The target is TusB, a sulfur transfer complex subunit from Pasteurellaceae: MLYTFSQAVYDKNELNRYFQYMNEDDAVVLWQDGVLLAIKETDLLAESKAPIYVLDTDVQARGLVDLINDNWLISSDDLTELTNEVTPQFAL

The starting binder is a nanobody of 120 residues: QVQLVESGGGLVQAGGSLRLSCAASGSISRIYIMGWYRQAPGKQREVVATSITERVTHYADSVKGRFTISRDNDKNTVDLQMNNLKPEDTADYYCRARIELRSGEEYVYWGQGTQVTVSS

Folding the sequences together gives this model.
């Protein structure tokens, strides 16, 4: 399953539950305002069973390039490929 | 009806290189995620590198910059180039793939493993 997070704020209990449900076949994409989770939820993301990705254009648009782990950055083309290969999508 | 076969393991001195290969064969319609996992004696199995798509990859922090995963969807193979090997890389290495069969069903498959030993 592809988990896509588009918002800067989520209920903490629900957020914890999503990450507990995930496995290594899933993937996480932070995009739009969801890129802020990479700064706000560092401990949660560090313990994720699923790989974490952050859309590079949304990071650049918010001036966050120096604050986000470069290892997580993906392009729009990468995101398109993820949505085709990691199914279904759960948009949050 | 699907089989994953690993090759390329062996004994190597620290600082050396090995290339692992995994070939998937059988009644395959589509391969989704392919990757490499490892298990050292007395430890839990851990992810080493994953080809989530042809373009999108993931690496464990301990191997990033030293290991490179590459995938060939035409040959149904995934390779792991391991450079600058360290004694802590000593483990059994396993190929794993999520595969859609020609029947339309999806399963996870594991290979038999290939041993990598890195001597100091």
């Amino acid at each position: 399953m592809l988990y896509t997070f588009s918002q800067a704020v989520y209920d903490k209990n629900e957020l914890n539950r999503y990450f507990q449900y995930m496995n290594e076949d899933d993937a996480v994409v932070l995009w739009q305002d969801g890129v802020l989770l990479a700064i706000k939820e560092t401990d949660l993301l560090a313990e994720s069973k699923a790989p974490i990705y952050v859309l590079d254009t949304d990071v650049q648009a918010r001036g966050l390039v120096d604050l986000i782990n470069d290892n997580w950055l993906i392009s729009s083309d990468d995101l398109t490929e993820l949505t085709n290969e990691v199914t279904p999508q759960f948009a949050l | 009806q699907v089989q994953l076969v690993e090759s390329g393991g062996g004994l190597v001195q620290a600082g050396g290189s090995l290339r692992l290969s995994c070939a998937a064969s059988g009644s395959i319609s589509r391969i989704y995620i392919m990757g490499w996992y490892r298990q050292a004696p007395g430890k839990q199995r851990e992810v080493v590198a994953t080809s989530i798509t042809e373009r999108v990859t993931h690496y464990a922090d301990s191997v990033k910059g030293r290991f490179t995963i590459s995938r060939d969807n035409d040959k149904n193979t995934v390779d792991l180039q391991m450079n600058n090997l360290k004694p802590e890389d000593t483990a059994d290495y396993y190929c794993r793939a999520r595969i859609e069969l020609r029947s339309g069903e999806e399963y996870v498959y594991w290979g038999q493993g290939t041993q990598v030993t890195v001597s100091s």

The site on the target is largely acidic. Glu24, Asp25 and Asp26 lie in a loop, Asp78, Glu81 and Glu85 are helical, and Ala27, Pro51, Tyr53, Leu82 and Val86 offer less polar surface. Both chains are numbered sequentially, without antibody numbering, and every substitution is in the binder. All structures and binding effects here are computed rather than measured. Each mutant is built from, and compared with, the best design so far, called the incumbent.

Ile33, in the binder's CDR1, rests against the target's Asp25. Could I33T cost the binder some of its grip? No, the predicted grip stays about as before. The smaller threonine only grazes Asp25, which suggests that close packing here adds little to the starting design.

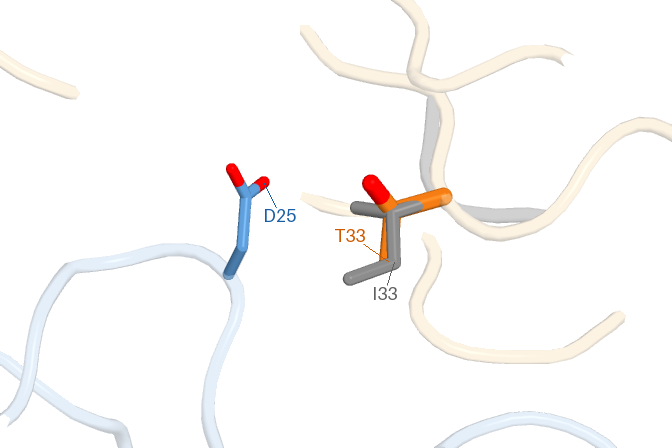
I33T beside the target's Asp25, with the old side chain gray, the new one orange and target residues blue. Dashes in these pictures mark polar contacts in a single prediction; the description keeps to bonds found in a majority of the models.

Arg98, in CDR3, forms a salt bridge with the target's Asp25. Is R98L an upgrade over the incumbent? No, it is predicted to be a large downgrade. The mutant cannot be placed on the target with confidence. Leucine has no charge to offer a carboxylate, so the lost ion pair is the likely cause.

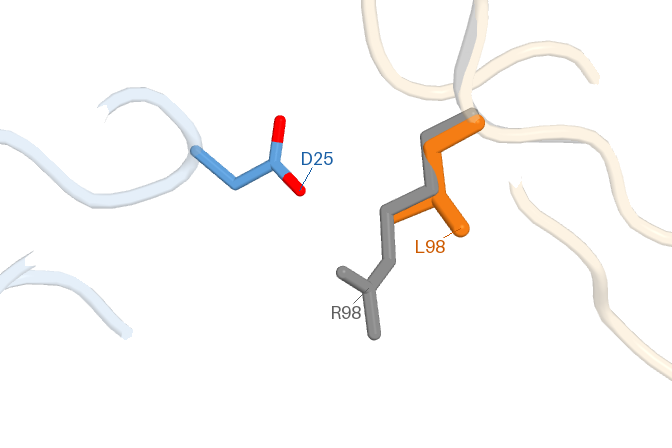
R98L, laid onto the earlier design's pose, near the target's Asp25.

Tyr32, in CDR1, just brushes the target's Glu85. Is it true, as a colleague might suspect, that the Y32R mutant binds more poorly than the incumbent? No, it is predicted to bind more strongly, and it becomes the incumbent. Arg32 touches the target's Asn84, Glu85 and Thr87 only lightly, so direct contacts hardly explain the gain. Extra positive charge near an acidic surface may help.

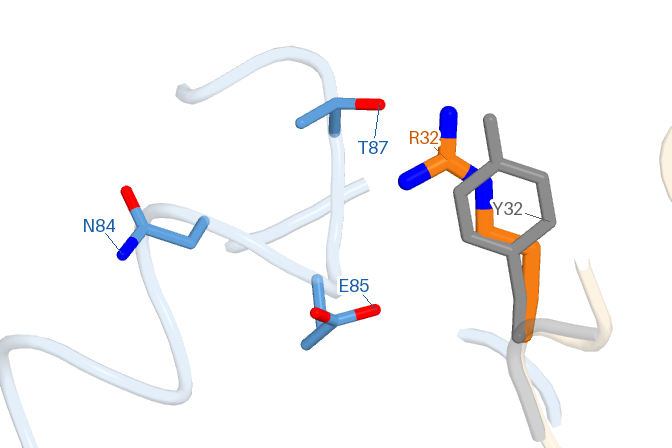
Y32R with the target's Asn84, Glu85 and Thr87.

Arg30 in CDR1 pairs with the target's Glu85, and Arg96 in CDR3 with its Glu24 and Asp25. What is the call on R30Y with R96G: keep, cut or indifferent? Cut; predicted binding worsens sharply. No reliable binding geometry emerges. Both substitutions remove a positive charge that faced an acid, and their shares of the damage cannot be separated.

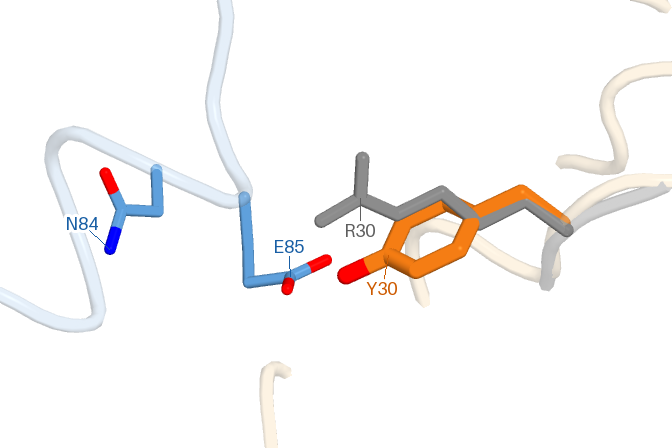
R30Y, laid onto the earlier design's pose, near the target's Asn84 and Glu85.

In the incumbent, Arg98 lies against the target's Asp25 as well as pairing with its charge. Does the R98Y mutant retain less affinity? Yes, it is predicted to retain less, and its placement is uncertain. Tyrosine supplies bulk and a hydroxyl group, but these apparently cannot stand in for a positive charge.

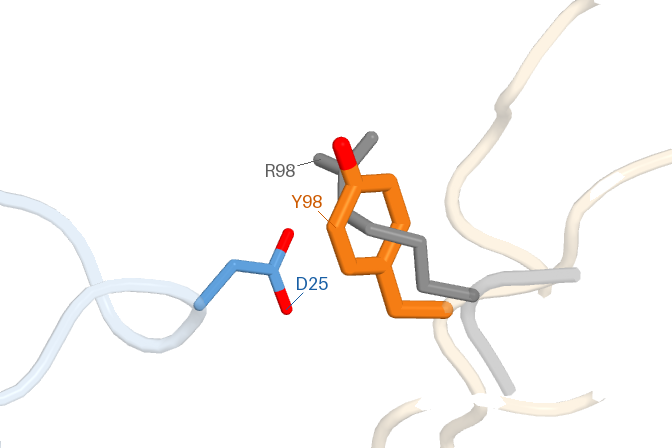
R98Y beside the target's Asp25.

Ile52, in CDR2, sits against the target's Pro51 and Tyr53, while Arg96 bridges to its Glu24 and Asp25. Is I52L with R96Q bad news for binding? Yes, very bad news in the prediction, with no trustworthy complex. Glutamine's lack of charge is a plausible cause, but leucine also branches differently from isoleucine and could disturb the packing.

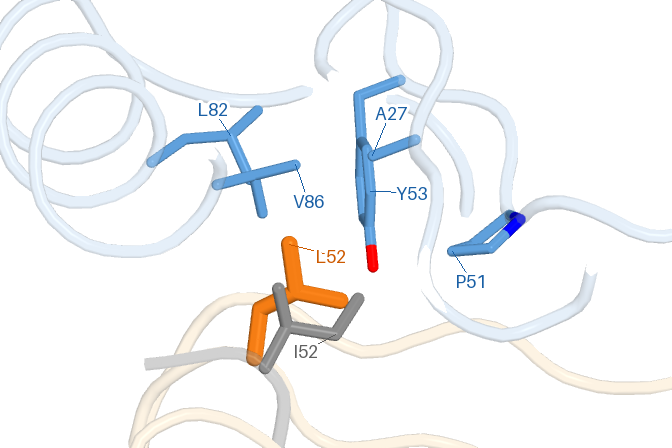
I52L among the target's Ala27, Pro51, Tyr53, Leu82 and Val86.

Could R98D, which replaces the arginine paired with the target's Asp25, cost the binder some grip? Yes, the modelled grip loosens greatly, and the mutant finds no convincing position. Aspartate would set one negative charge against another. Leucine, tyrosine and aspartate all fall short here, pointing to charge as the feature that matters.

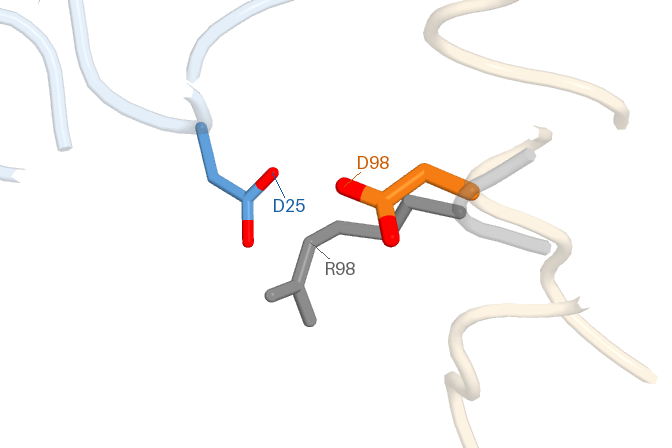
R98D beside the target's Asp25.

Arg55, in CDR2, forms a salt bridge with the target's Asp78, lies against its Glu81 and hydrogen-bonds to that residue through the backbone. Arg96 pairs with the target's Glu24 and Asp25. Is R55Q with R96K an upgrade? No, it is a steep predicted downgrade, and the pose is unresolved. Glutamine gives up the charge, while lysine keeps it but lacks arginine's broad hydrogen-bonding group. Either change, or both, could be responsible.

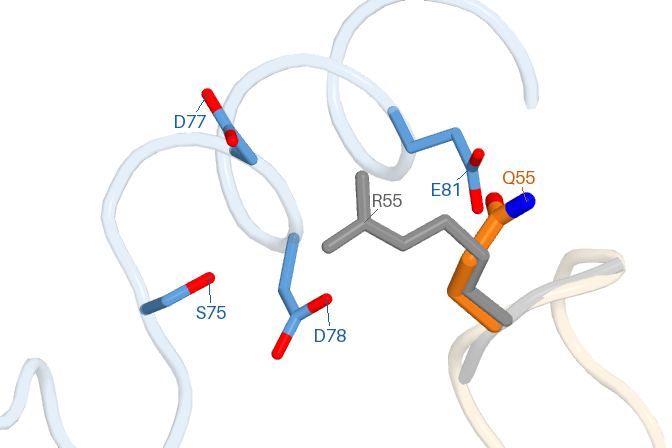
R55Q, laid onto the earlier design's pose, near the target's Ser75, Asp77, Asp78 and Glu81.

Ile52 contacts the target's Pro51 and Tyr53. Would a colleague be right that the I52Y mutant binds more poorly? No, predicted binding is comparable, and the incumbent stays. Tyr52 hydrogen-bonds to the target's backbone at Glu24 and Asp26 and packs against its Pro51, Leu82 and Val86. The binder's Arg32 also gains a hydrogen bond to the backbone of the target's Asn84. The loss of packing on the target's Tyr53, and of Arg55's backbone bond to its Glu81, may offset these gains.

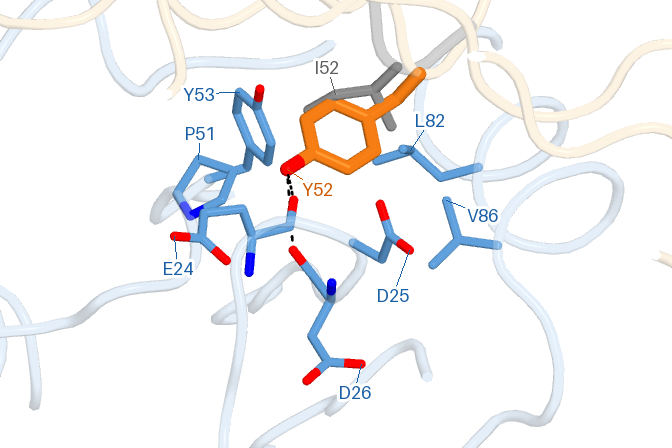
I52Y with the target's Glu24, Asp25, Asp26, Pro51, Tyr53, Leu82 and Val86.

Thr57, in CDR2, hydrogen-bonds through its backbone to the target's Tyr53. Keep T57V, cut it, or stay indifferent? Indifferent; computed binding is about flat, so threonine remains. Valine makes the same bond, as one might expect when a contact uses the main chain and the side chains are similar in shape.

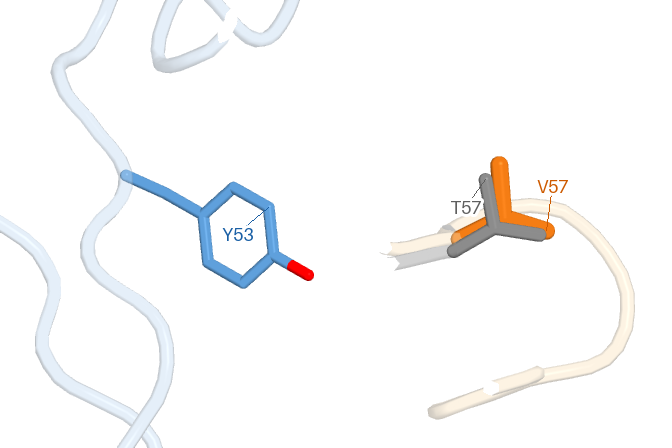
T57V beside the target's Tyr53.

Arg102, in CDR3, has no lasting contact with the target. Does the R102L mutant retain less affinity? No, it is predicted to retain about the same, and it is not adopted. Leucine makes no stable contact either. An arginine's value seems to depend on where it sits, more than on the binder's overall charge.

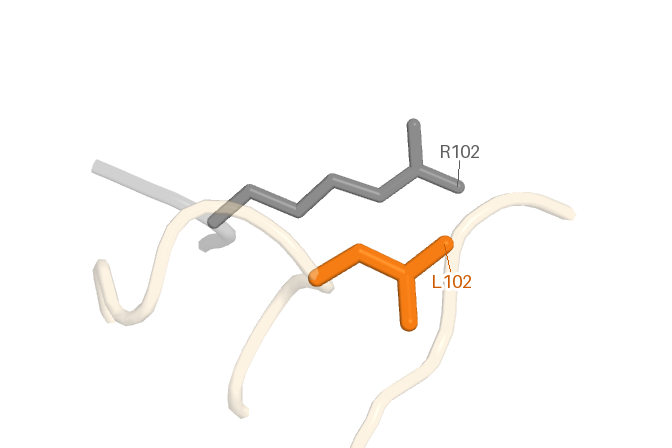
R102L, with no target residue close enough to be drawn.

Arg32 skims the target's Asn84, Glu85 and Thr87, and Val56 in CDR2 nestles against its Tyr53, Asp78 and Leu82. Is R32L with V56T bad news? Yes, predicted binding falls a long way, and no dependable pose is found. Leucine removes the charge gained earlier, and threonine brings a hydroxyl into a mostly nonpolar contact. Both are plausible costs, but neither is tested alone.

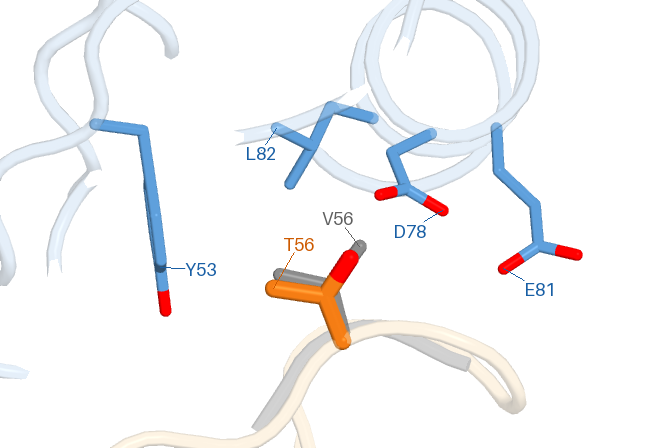
V56T, laid onto the earlier design's pose, near the target's Tyr53, Asp78, Glu81 and Leu82.

Could I33L, at the residue resting on the target's Asp25, cost the binder some grip? No, the computed grip is little changed, and the incumbent stands. Leu33 makes only glancing contact with the target's Glu24 and Asp25. As with threonine, a lighter touch seems to be tolerated.

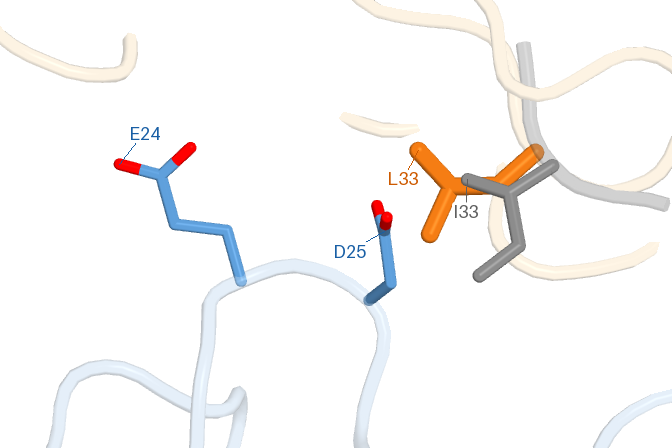
I33L with the target's Glu24 and Asp25.

Arg55 pairs with the target's Asp78 and lies along its Glu81. Is R55W an upgrade? No, it is a predicted downgrade, and how the mutant docks is unclear. Tryptophan offers a broad surface but no charge, probably a poor trade beside these acids. Because this substitution comes alone, it shows that Arg55 itself matters to the prediction.

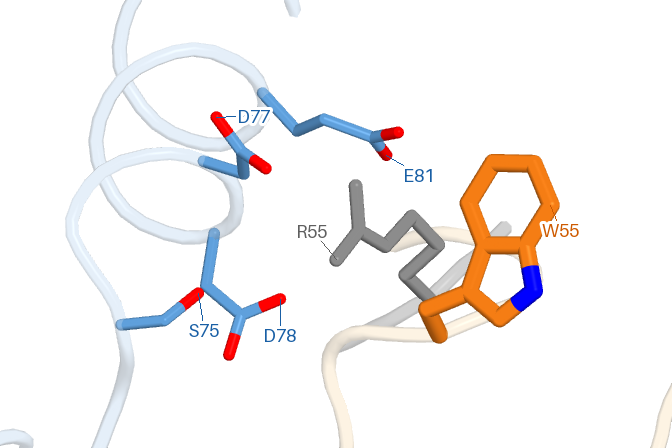
R55W near the target's Ser75, Asp77, Asp78 and Glu81.

Ile52 packs against the target's Pro51 and Tyr53, whereas Tyr59, also in CDR2, makes no persistent contact. Is a colleague right to think that I52Y with Y59N binds more poorly? No, it is predicted to bind more strongly, and both substitutions enter the incumbent. Tyr52 hydrogen-bonds to the target's backbone at Glu24 and Asp26 and lies against its Ala27, Pro51 and Val86. Elsewhere, the binder's Arg32 bonds to the backbone of the target's Asn84, framework residue Val47 meets the target's Glu24, and Arg55 loses its backbone bond to the target's Glu81.

Since I52Y alone made little difference, Y59N seems to contribute, by itself or together with Tyr52. Asn59 has no stable target contact, so any effect is probably indirect, perhaps through the shape of CDR2.

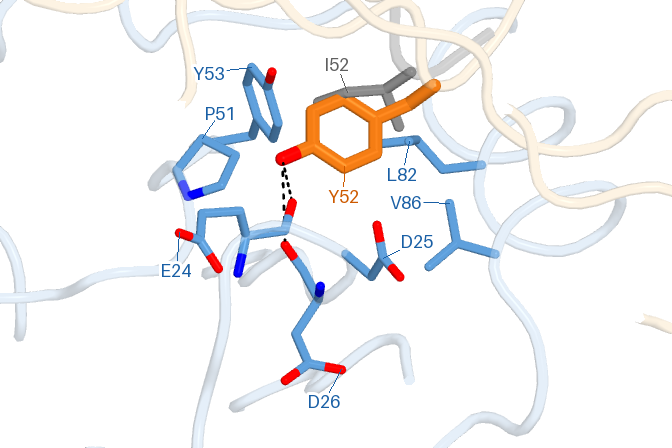
I52Y among the target's Glu24, Asp25, Asp26, Pro51, Tyr53, Leu82 and Val86.

Tyr52 now links the target's backbone at Glu24 and Asp26 with its Ala27, Pro51 and Val86. What is the call on Y52G? Cut; modelled binding worsens greatly, and no credible pose remains. Glycine has no side chain to supply either the packing or the hydrogen bonds, and it may also make the loop more flexible.

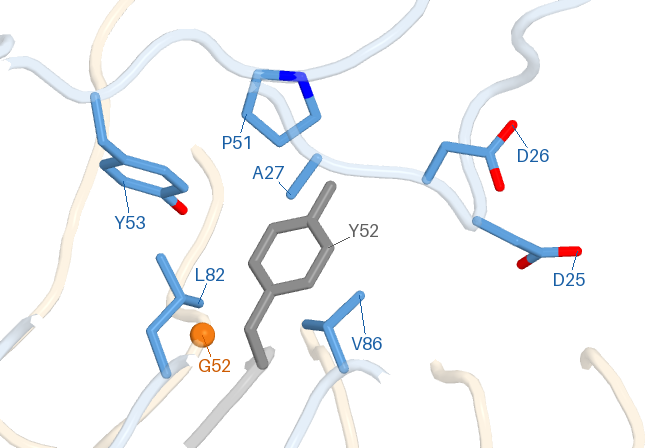
Y52G with the target's Asp25, Asp26, Ala27, Pro51, Tyr53, Leu82 and Val86.

Arg55 now forms salt bridges with the target's Asp78 and Glu81, and Val56 contacts its Tyr53, Asp78 and Leu82. Does the mutant carrying R55Y and V56I retain less affinity? Yes, it is expected to retain less. Tyr55 still lies against Glu81 but forms no salt bridge, while Ile56 keeps valine's partners. The missing charge is the likelier cause, in line with R55W, although a cost from isoleucine cannot be excluded.

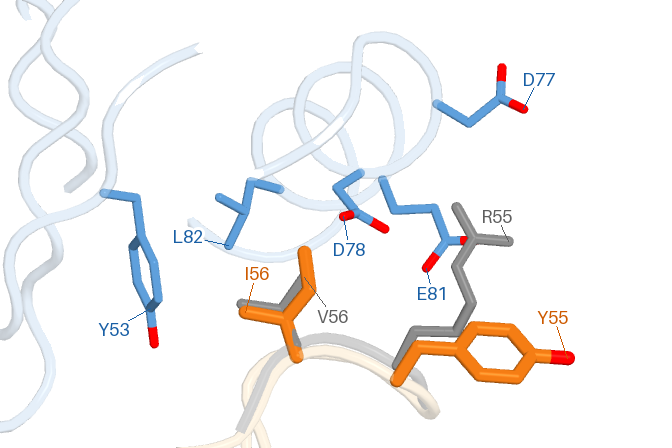
R55Y and V56I with the target's Tyr53, Asp77, Asp78, Glu81 and Leu82.

Ile33 still rests on the target's Asp25, in a binder that now carries Tyr52 and Asn59. Is I33L bad news here? No, it is predicted to be good news, and the mutant becomes the incumbent. Leu33 packs against Asp25, while Tyr52 loses its hydrogen bond to the backbone of the target's Asp26. These contacts do not explain the gain. The same substitution was neutral earlier, so its value appears to depend on the altered CDR2.

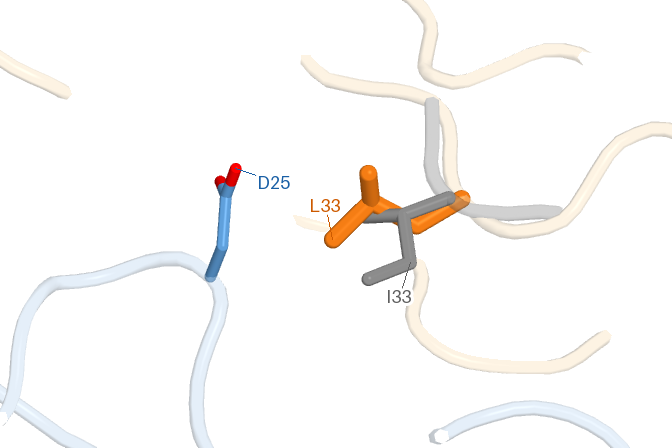
I33L beside the target's Asp25.

The best design overall carries Y32R, L33 in place of isoleucine (I33L), I52Y and Y59N. Its predicted binding is far better than that of the start, and its modelled interface is moderately confident. Its sequence is: QVQLVESGGGLVQAGGSLRLSCAASGSISRIRLMGWYRQAPGKQREVVATSYTERVTHNADSVKGRFTISRDNDKNTVDLQMNNLKPEDTADYYCRARIELRSGEEYVYWGQGTQVTVSS

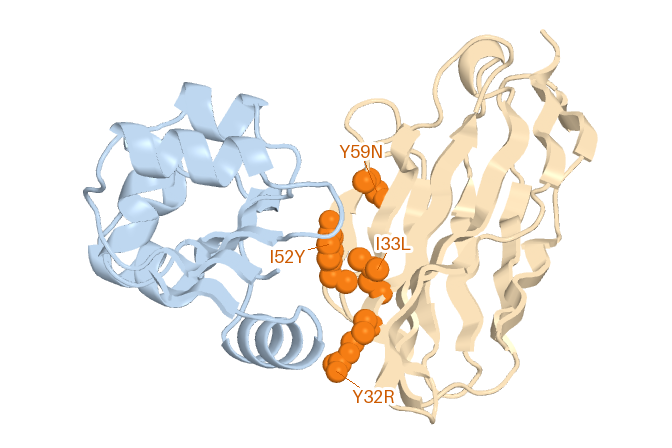
The final complex, with the target pale blue, the binder pale orange and the side chains that differ from the start as orange spheres.

For this target, the predictions favor positive side chains placed against specific acids. The clearest cases are the binder's Arg98 at the target's Asp25 and Arg55 at its Asp78 and Glu81. Arg96 at the target's Asp25 and Arg30 at its Glu85 also look worth keeping, though each was changed only alongside another residue. Arginine is preferred to tyrosine at binder position 32, near the target's Asn84.

Between these charges, the predictions favor a substantial side chain at binder position 52, best of all tyrosine accompanied by Asn59, covering the target's Ala27, Pro51 and Val86 and bonding to its Glu24 backbone. Leucine at binder position 33 helps in that setting. Nonpolar Val56 fits against the target's Tyr53 and Leu82, and the untested Thr53 and His58 contact its acidic helix and Pro51, respectively. Binder positions 57 and 102 tolerate the substitutions tried. The changes to avoid, according to the predictions, are replacing a salt-bridging arginine with a neutral residue, facing the target's Asp25 with another acid, and stripping the side chain from binder position 52.